Student: The target is a cytoplasmic protein from Streptomyces, possibly just one domain of it: MTLTGERLQRAARRTADALPGTTSSRPFSPGLDVRKVAGKVFLIVTDDPGERIITVKAEPEHGRRLRAAYPSIGVGRYLDKTHWISVGAGPGVTAALVEELVTDSYDLVRS

The starting design is an 82-residue minibinder: MTEKEVLEKLEELQKKQEEAIEKYEKEGDYKKMQEAVGKINEEILDTVADASPEVPAKGFLVMKLTARRVEKMLEEHERRNQ

Structure prediction before any mutation:
Amino acid sequence: MTLTGERLQRAARRTADALPGTTSSRPFSPGLDVRKVAGKVFLIVTDDPGERIITVKAEPEHGRRLRAAYPSIGVGRYLDKTHWISVGAGPGVTAALVEELVTDSYDLVRS
Amino acid sequence: MTEKEVLEKLEELQKKQEEAIEKYEKEGDYKKMQEAVGKINEEILDTVADASPEVPAKGFLVMKLTARRVEKMLEEHERRNQ
């Protein structure tokens, strides 16, 4: 079941906040809402008007496959385009996928 | 980190961005330039995310403006070399 952008962001936050050692901050309102582990950011929730996306770290090959398979997944904004993806609402973007991507990012960042 | 230490780190990272831009512009490798700036923006984000409000705002502005500047440089390069 495809999520709305707001539900996508809510699922991402819920997943991140359940992971051990996660800290949160909202450095810009309505700018960015971020989650960190081990001193590194693994989830960015973008609060741009009309655009409800998240940005997470991904293994480069996995990120390439995701960007090829999902129209609403693109390269990460402002960050290393090889290792970060931005995820918006679109075909195939389910709560389960969001949970997986957030968890994968968390694991990549803390290792 | 204290707020002072965060601001000093931000200045250091901005200097690293300018050095990377200069290096890859000289080498003519605008793709590597964008890659390097993106990795440094990751460091900026990690550094400023938990600081007091003024520092994260400054950090986000630096990330955004630098990334857009490099994007324009890459676009101009590609236009010239078709």

How does it sit?

Tutor: Its second helix lies against the target's strands and loops, with L45 on the target's V41 and I44, and E42 on the target's K57 and W84. Its third helix rests on the target's F28, L32 and Y78. All structures here are predicted, and each effect on binding is computed from them rather than measured. Every mutant is compared with the template, the best design so far.

Student: What does L to W at position 45 do, together with K to L at position 64?

Tutor: The pair is expected to hurt. In the template, L45 touches the target's V41 and I44, and K64 lies on its Y78. The mutant has no reliable placement. Tryptophan may be too bulky there, but either mutation could be responsible.

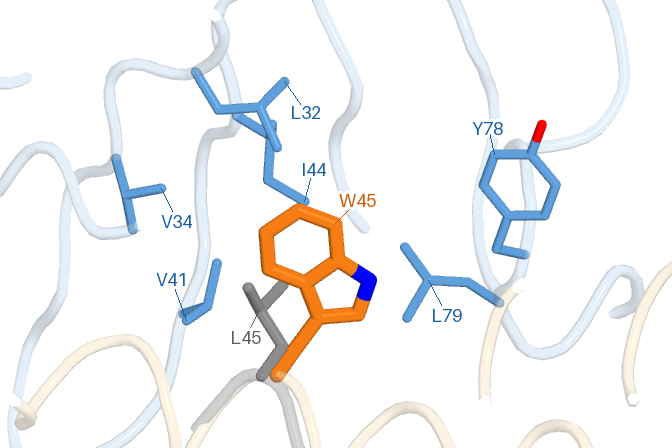
L to W at position 45 near the target's V41 and I44, with the old side chain gray, the new one orange and target residues blue. Only one of the repeated predictions is pictured each time, with dashes for its possible hydrogen bonds; the text follows the consensus of the predictions, so the two can differ.

Student: And A to S at position 49?

Tutor: Computed binding drops sharply. A49 makes a backbone hydrogen bond with the target's S25, which serine could also make in principle. Yet the mutant's position is uncertain, and the contacts don't explain why.

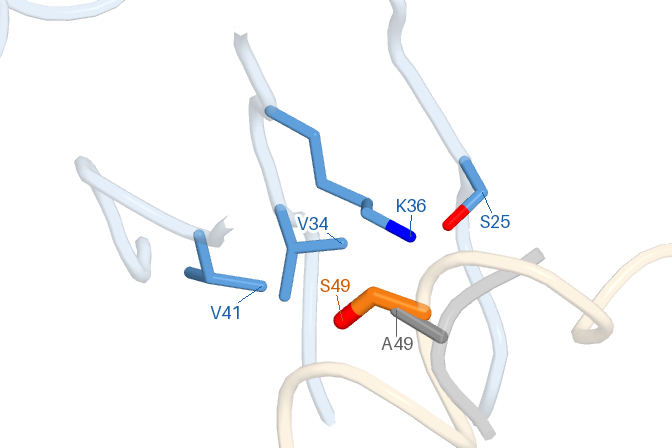
A to S at position 49, overlaid on the template's pose, near the target's S25 and K36.

Student: What about E to K at position 35 with A to S at position 49?

Tutor: Computed binding goes up, and this becomes the template. K35 keeps the hydrogen bond to the target's T82 and forms a salt bridge with its D80, while the binder's K39 loses that bridge. S49 now hydrogen-bonds to the target's K36 instead of S25. Since serine alone fares badly, K35 seems to make the difference, perhaps by replacing a negative charge near D80.

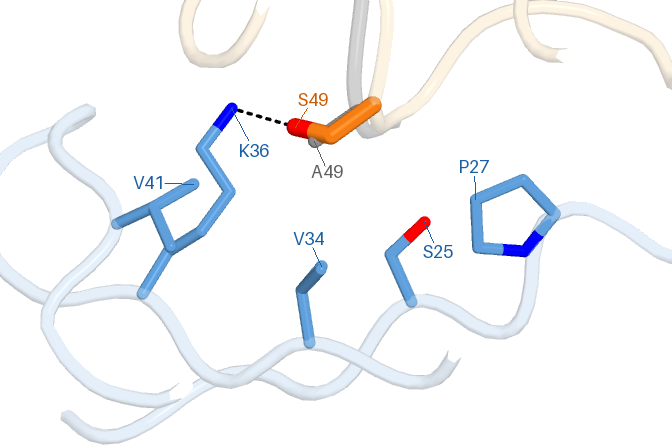
A to S at position 49 beside the target's S25, V34 and K36.

Student: How does N to D at position 41 fare?

Tutor: It is expected to hurt badly. N41 hydrogen-bonds to the backbone of the target's Y78, and the mutant finds no dependable pose. Asparagine can donate a hydrogen bond and charged aspartate cannot, which may be the reason.

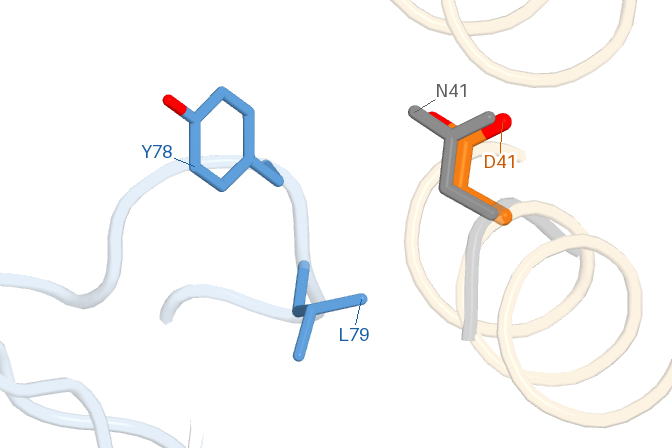
N to D at position 41 beside the target's Y78 and L79.

Student: A to P at position 67?

Tutor: Computed binding falls a long way. A67 sits against the target's Y78, whereas the mutant cannot be placed with confidence. Proline lacks the backbone NH a helix needs, so it probably distorts the third helix.

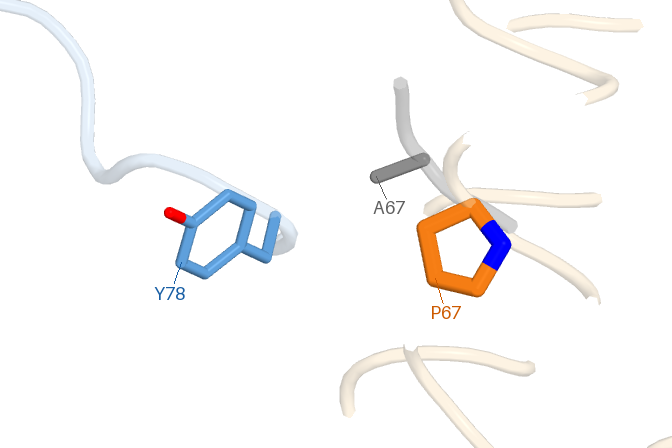
A to P at position 67, overlaid on the template's pose, by the target's Y78.

Student: Suppose we combine K to F at position 39, N to D at position 41 and E to Y at position 42.

Tutor: That is expected to hurt greatly. The template's K39 touches the target's D80, N41 bonds to its Y78, and E42 pairs with its K57 and hydrogen-bonds to its W84. No convincing arrangement emerges. Tyrosine cannot make the salt bridge, but D41 is already damaging alone, so the aromatics can't be judged.

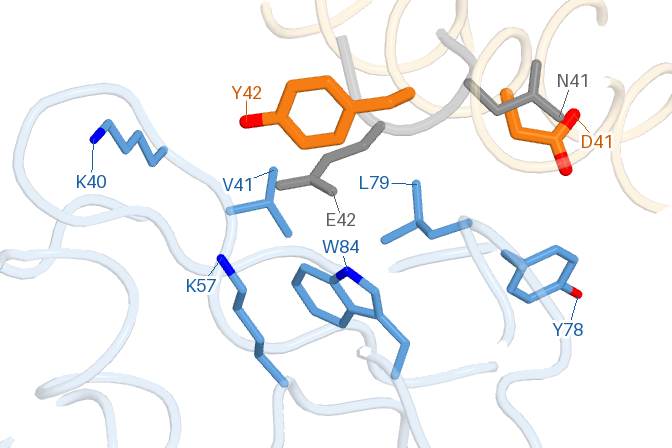
E to Y at position 42 and N to D at position 41, near the target's K57, Y78 and W84.

Student: What happens with S to Q at position 49?

Tutor: Computed binding goes down steeply. S49 hydrogen-bonds to the target's K36; with glutamine, the docking is unclear. The longer side chain may not fit.

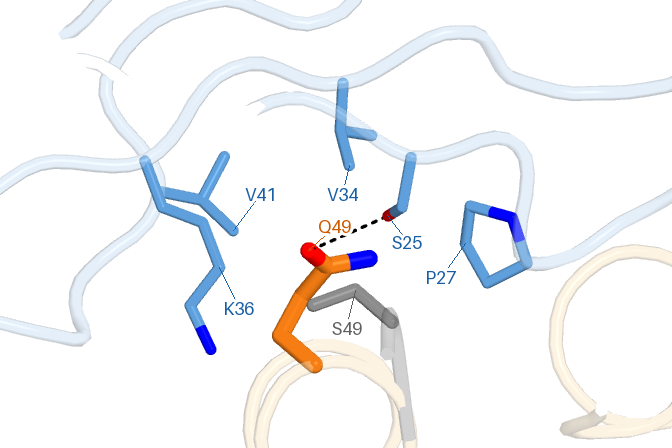
S to Q at position 49 near the target's S25 and K36.

Student: How about K to R at position 39, E to D at position 42 and P to H at position 53?

Tutor: Together they are expected to hurt a lot, leaving no trustworthy pose. The template's P53 has no steady contact, and the other mutations preserve charge. Shorter D42 might fall short of the target's K57 and W84, or R39 might sit differently against its D80, but neither is tested alone.

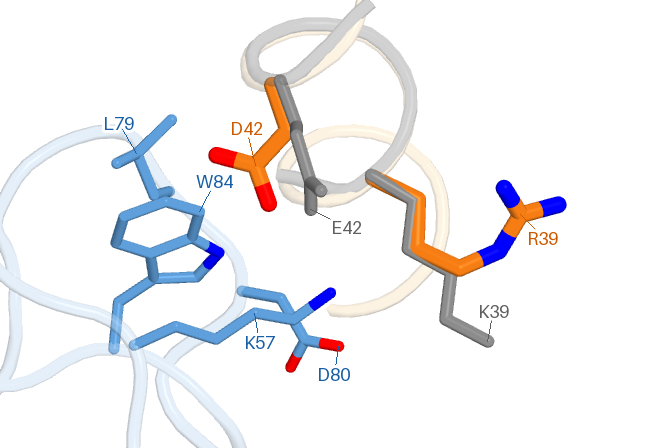
E to D at position 42 and K to R at position 39, overlaid on the template's pose, near the target's K57, D80 and W84.

Student: And K to Q at position 35, D to P at position 46 and P to A at position 53?

Tutor: Computed binding is far lower, and the complex is poorly defined. Glutamine lacks the charge K35 offers the target's D80. Proline could bend the helix where D46 meets the target's K36, K40 and V41. Both are plausible causes, and A53 can't be excluded.

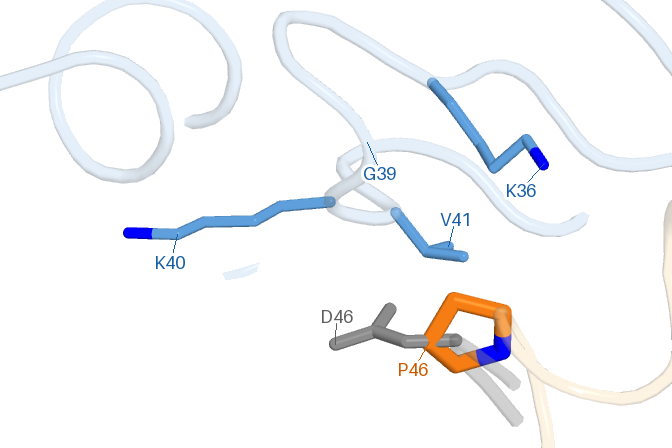
D to P at position 46 by the target's K36, K40 and V41.

Student: What of D to Q at both position 46 and position 50?

Tutor: Computed binding stays about level, so the template stands. Q46 keeps the hydrogen bond to the target's V41 backbone but loses the backbone bond with its K36, and Q50 gives up the salt bridge to K36. New contacts may compensate: the binder's L45 reaches the target's L79, and the binder's R68 pairs with the target's D48.

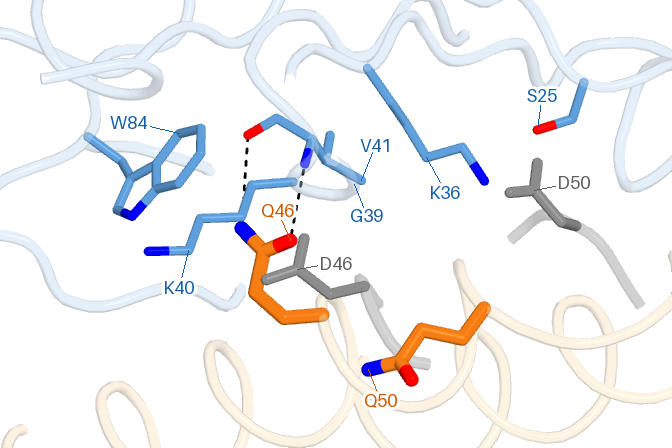
D to Q at positions 46 and 50, near the target's K36, K40 and V41.

Student: Take E to D at position 54, K to Q at position 64 and A to L at position 67.

Tutor: This set is expected to hurt severely. The template's E54 has no steady partner, while K64 and A67 both lie on the target's Y78. Altering both may spoil that fit, though without a credible pose this is a guess.

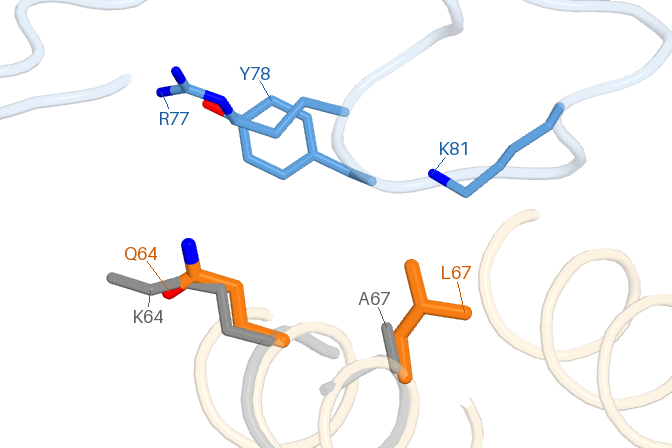
K to Q at position 64 and A to L at position 67, by the target's Y78 and K81.

Student: What about Q to D at position 34, D to N at position 46 and V to A at position 70?

Tutor: They are expected to help, and the mutant becomes the template. Q34 only grazes the target's K81, but negatively charged D34 forms a salt bridge with it. The binder's E71 now also pairs with and rests against K81. N46 keeps the aspartate's contacts, and position 70 has no steady contact either way. This mutant alone can't apportion the credit.

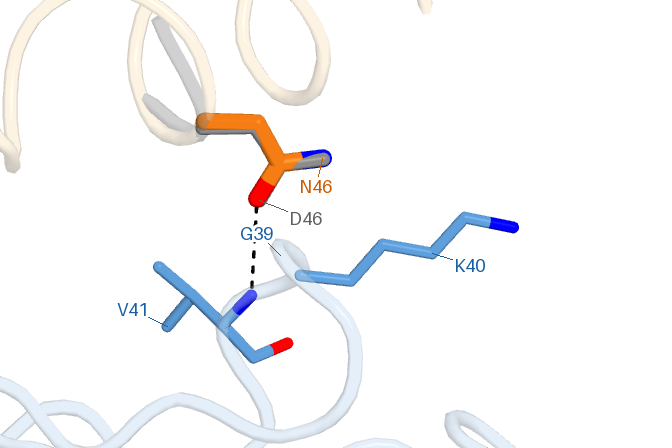
D to N at position 46 beside the target's G39, K40 and V41.

Student: And going back, N to D at position 46?

Tutor: Computed binding goes down, so N46 stays. Both residues make the same contacts with the target's K36, K40 and V41, though the binder's E71 stops packing against the target's K81. This isolates a contribution from asparagine that the local contacts don't explain. Nearby lysines evidently don't guarantee a preference for an acid.

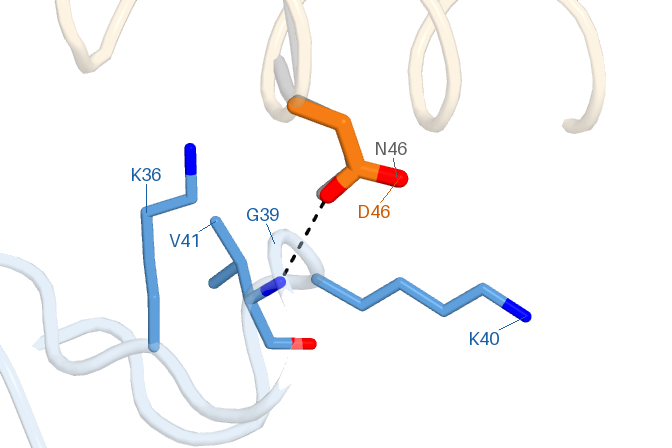
N to D at position 46 beside the target's K36, K40 and V41.

Student: How do N to S at position 46 and D to N at position 50 do?

Tutor: Computed binding falls heavily. S46 retains the backbone bond with the target's K36 but loses its K40 and V41, and neutral N50 cannot form the salt bridge to K36. The binder's E71 also loses its packing on the target's K81. The earlier glutamine pair tolerates losing the K36 bridge, so serine's short reach may matter more.

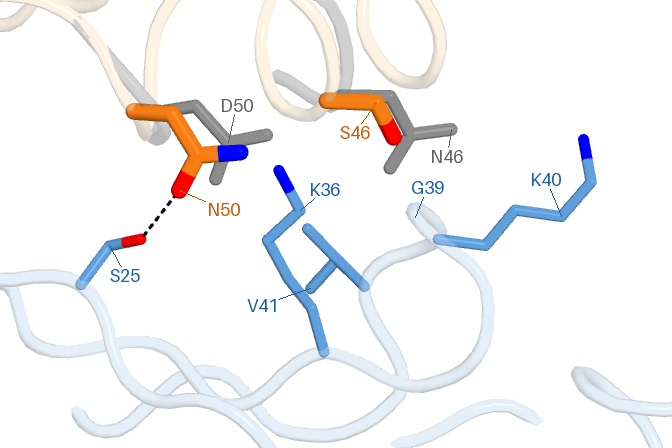
N to S at position 46 and D to N at position 50, near the target's K36, K40 and V41.

Student: What about G to R at position 38, P to F at position 53 and F to M at position 60?

Tutor: They are expected to do serious harm, and the pose becomes unreliable. The template's G38 lies close to the target's Y78, L79 and D80, where arginine may not fit, and P53 just brushes the target's F28. Methionine also removes the ring F60 sets against the target's F28, L32 and Y78. The effects can't be separated.

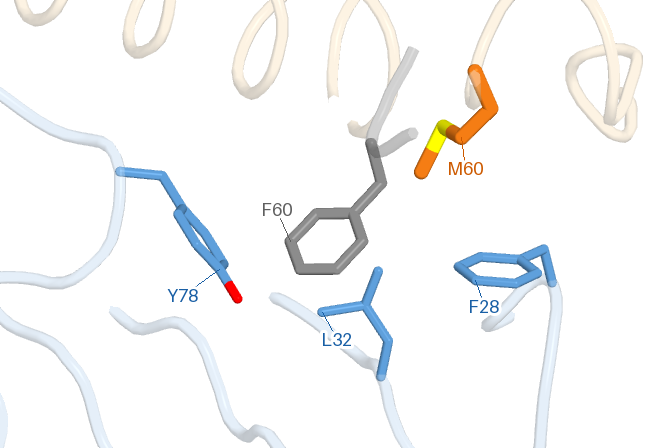
F to M at position 60, overlaid on the template's pose, among the target's F28, L32 and Y78.

Student: And P to F at position 56?

Tutor: Computed binding rises strongly, making this the template. P56 rests on the target's F28, whereas F56 reaches its S25, L32 and V34. The larger ring probably buries more of this mostly hydrophobic patch, and removing proline may also suit the helix.

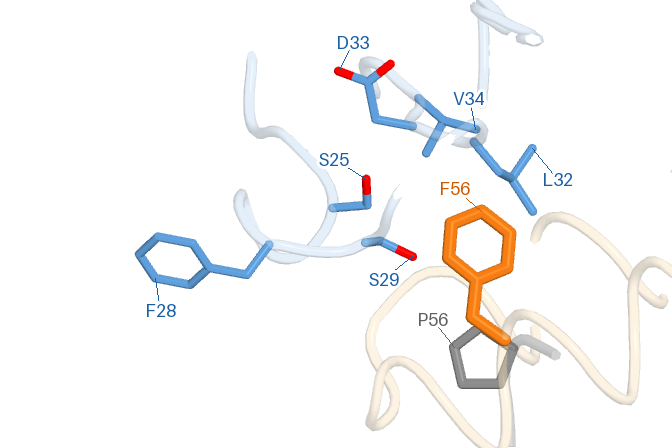
P to F at position 56 among the target's S25, F28, L32 and V34.

Student: Which design is best overall?

Tutor: That last mutant, which carries D34, K35, N46, S49, F56 and A70. Its interface is confidently predicted, and its computed binding is far above the starting design's. Its sequence is: MTEKEVLEKLEELQKKQEEAIEKYEKEGDYKKMDKAVGKINEEILNTVSDASPEVFAKGFLVMKLTARRAEKMLEEHERRNQ

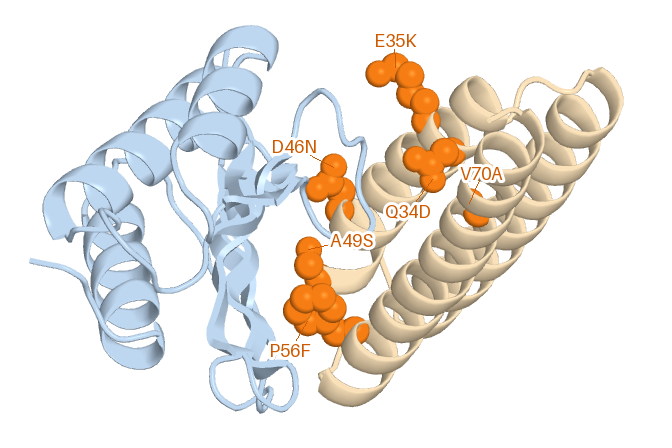
The final complex, target pale blue and binder pale orange, with side chains that differ from the start as orange spheres.

Student: So what does this target want from a binder?

Tutor: The predictions favor a hydrophobic center: F56 on the target's L32 and V34, F60 on its L32 and Y78, and L45 on its V41 and I44, with K64 and small A67 also against Y78.

Around that, they favor matched charges. The binder's K35 meets the target's D80, D34 and E71 meet its K81, E42 its K57, K64 its D48, and D50 its K36, though that last bridge can be spared in some settings. Asparagines at 41 and 46 bond to the target's backbone, and serine suits 49 when K35 accompanies it.

They argue against aspartate at 41 or 46, glutamine at 49 and proline at 67. Proline or serine at 46 and extra bulk at 38, 45 or 67 also look risky, but that evidence comes only from combined mutations.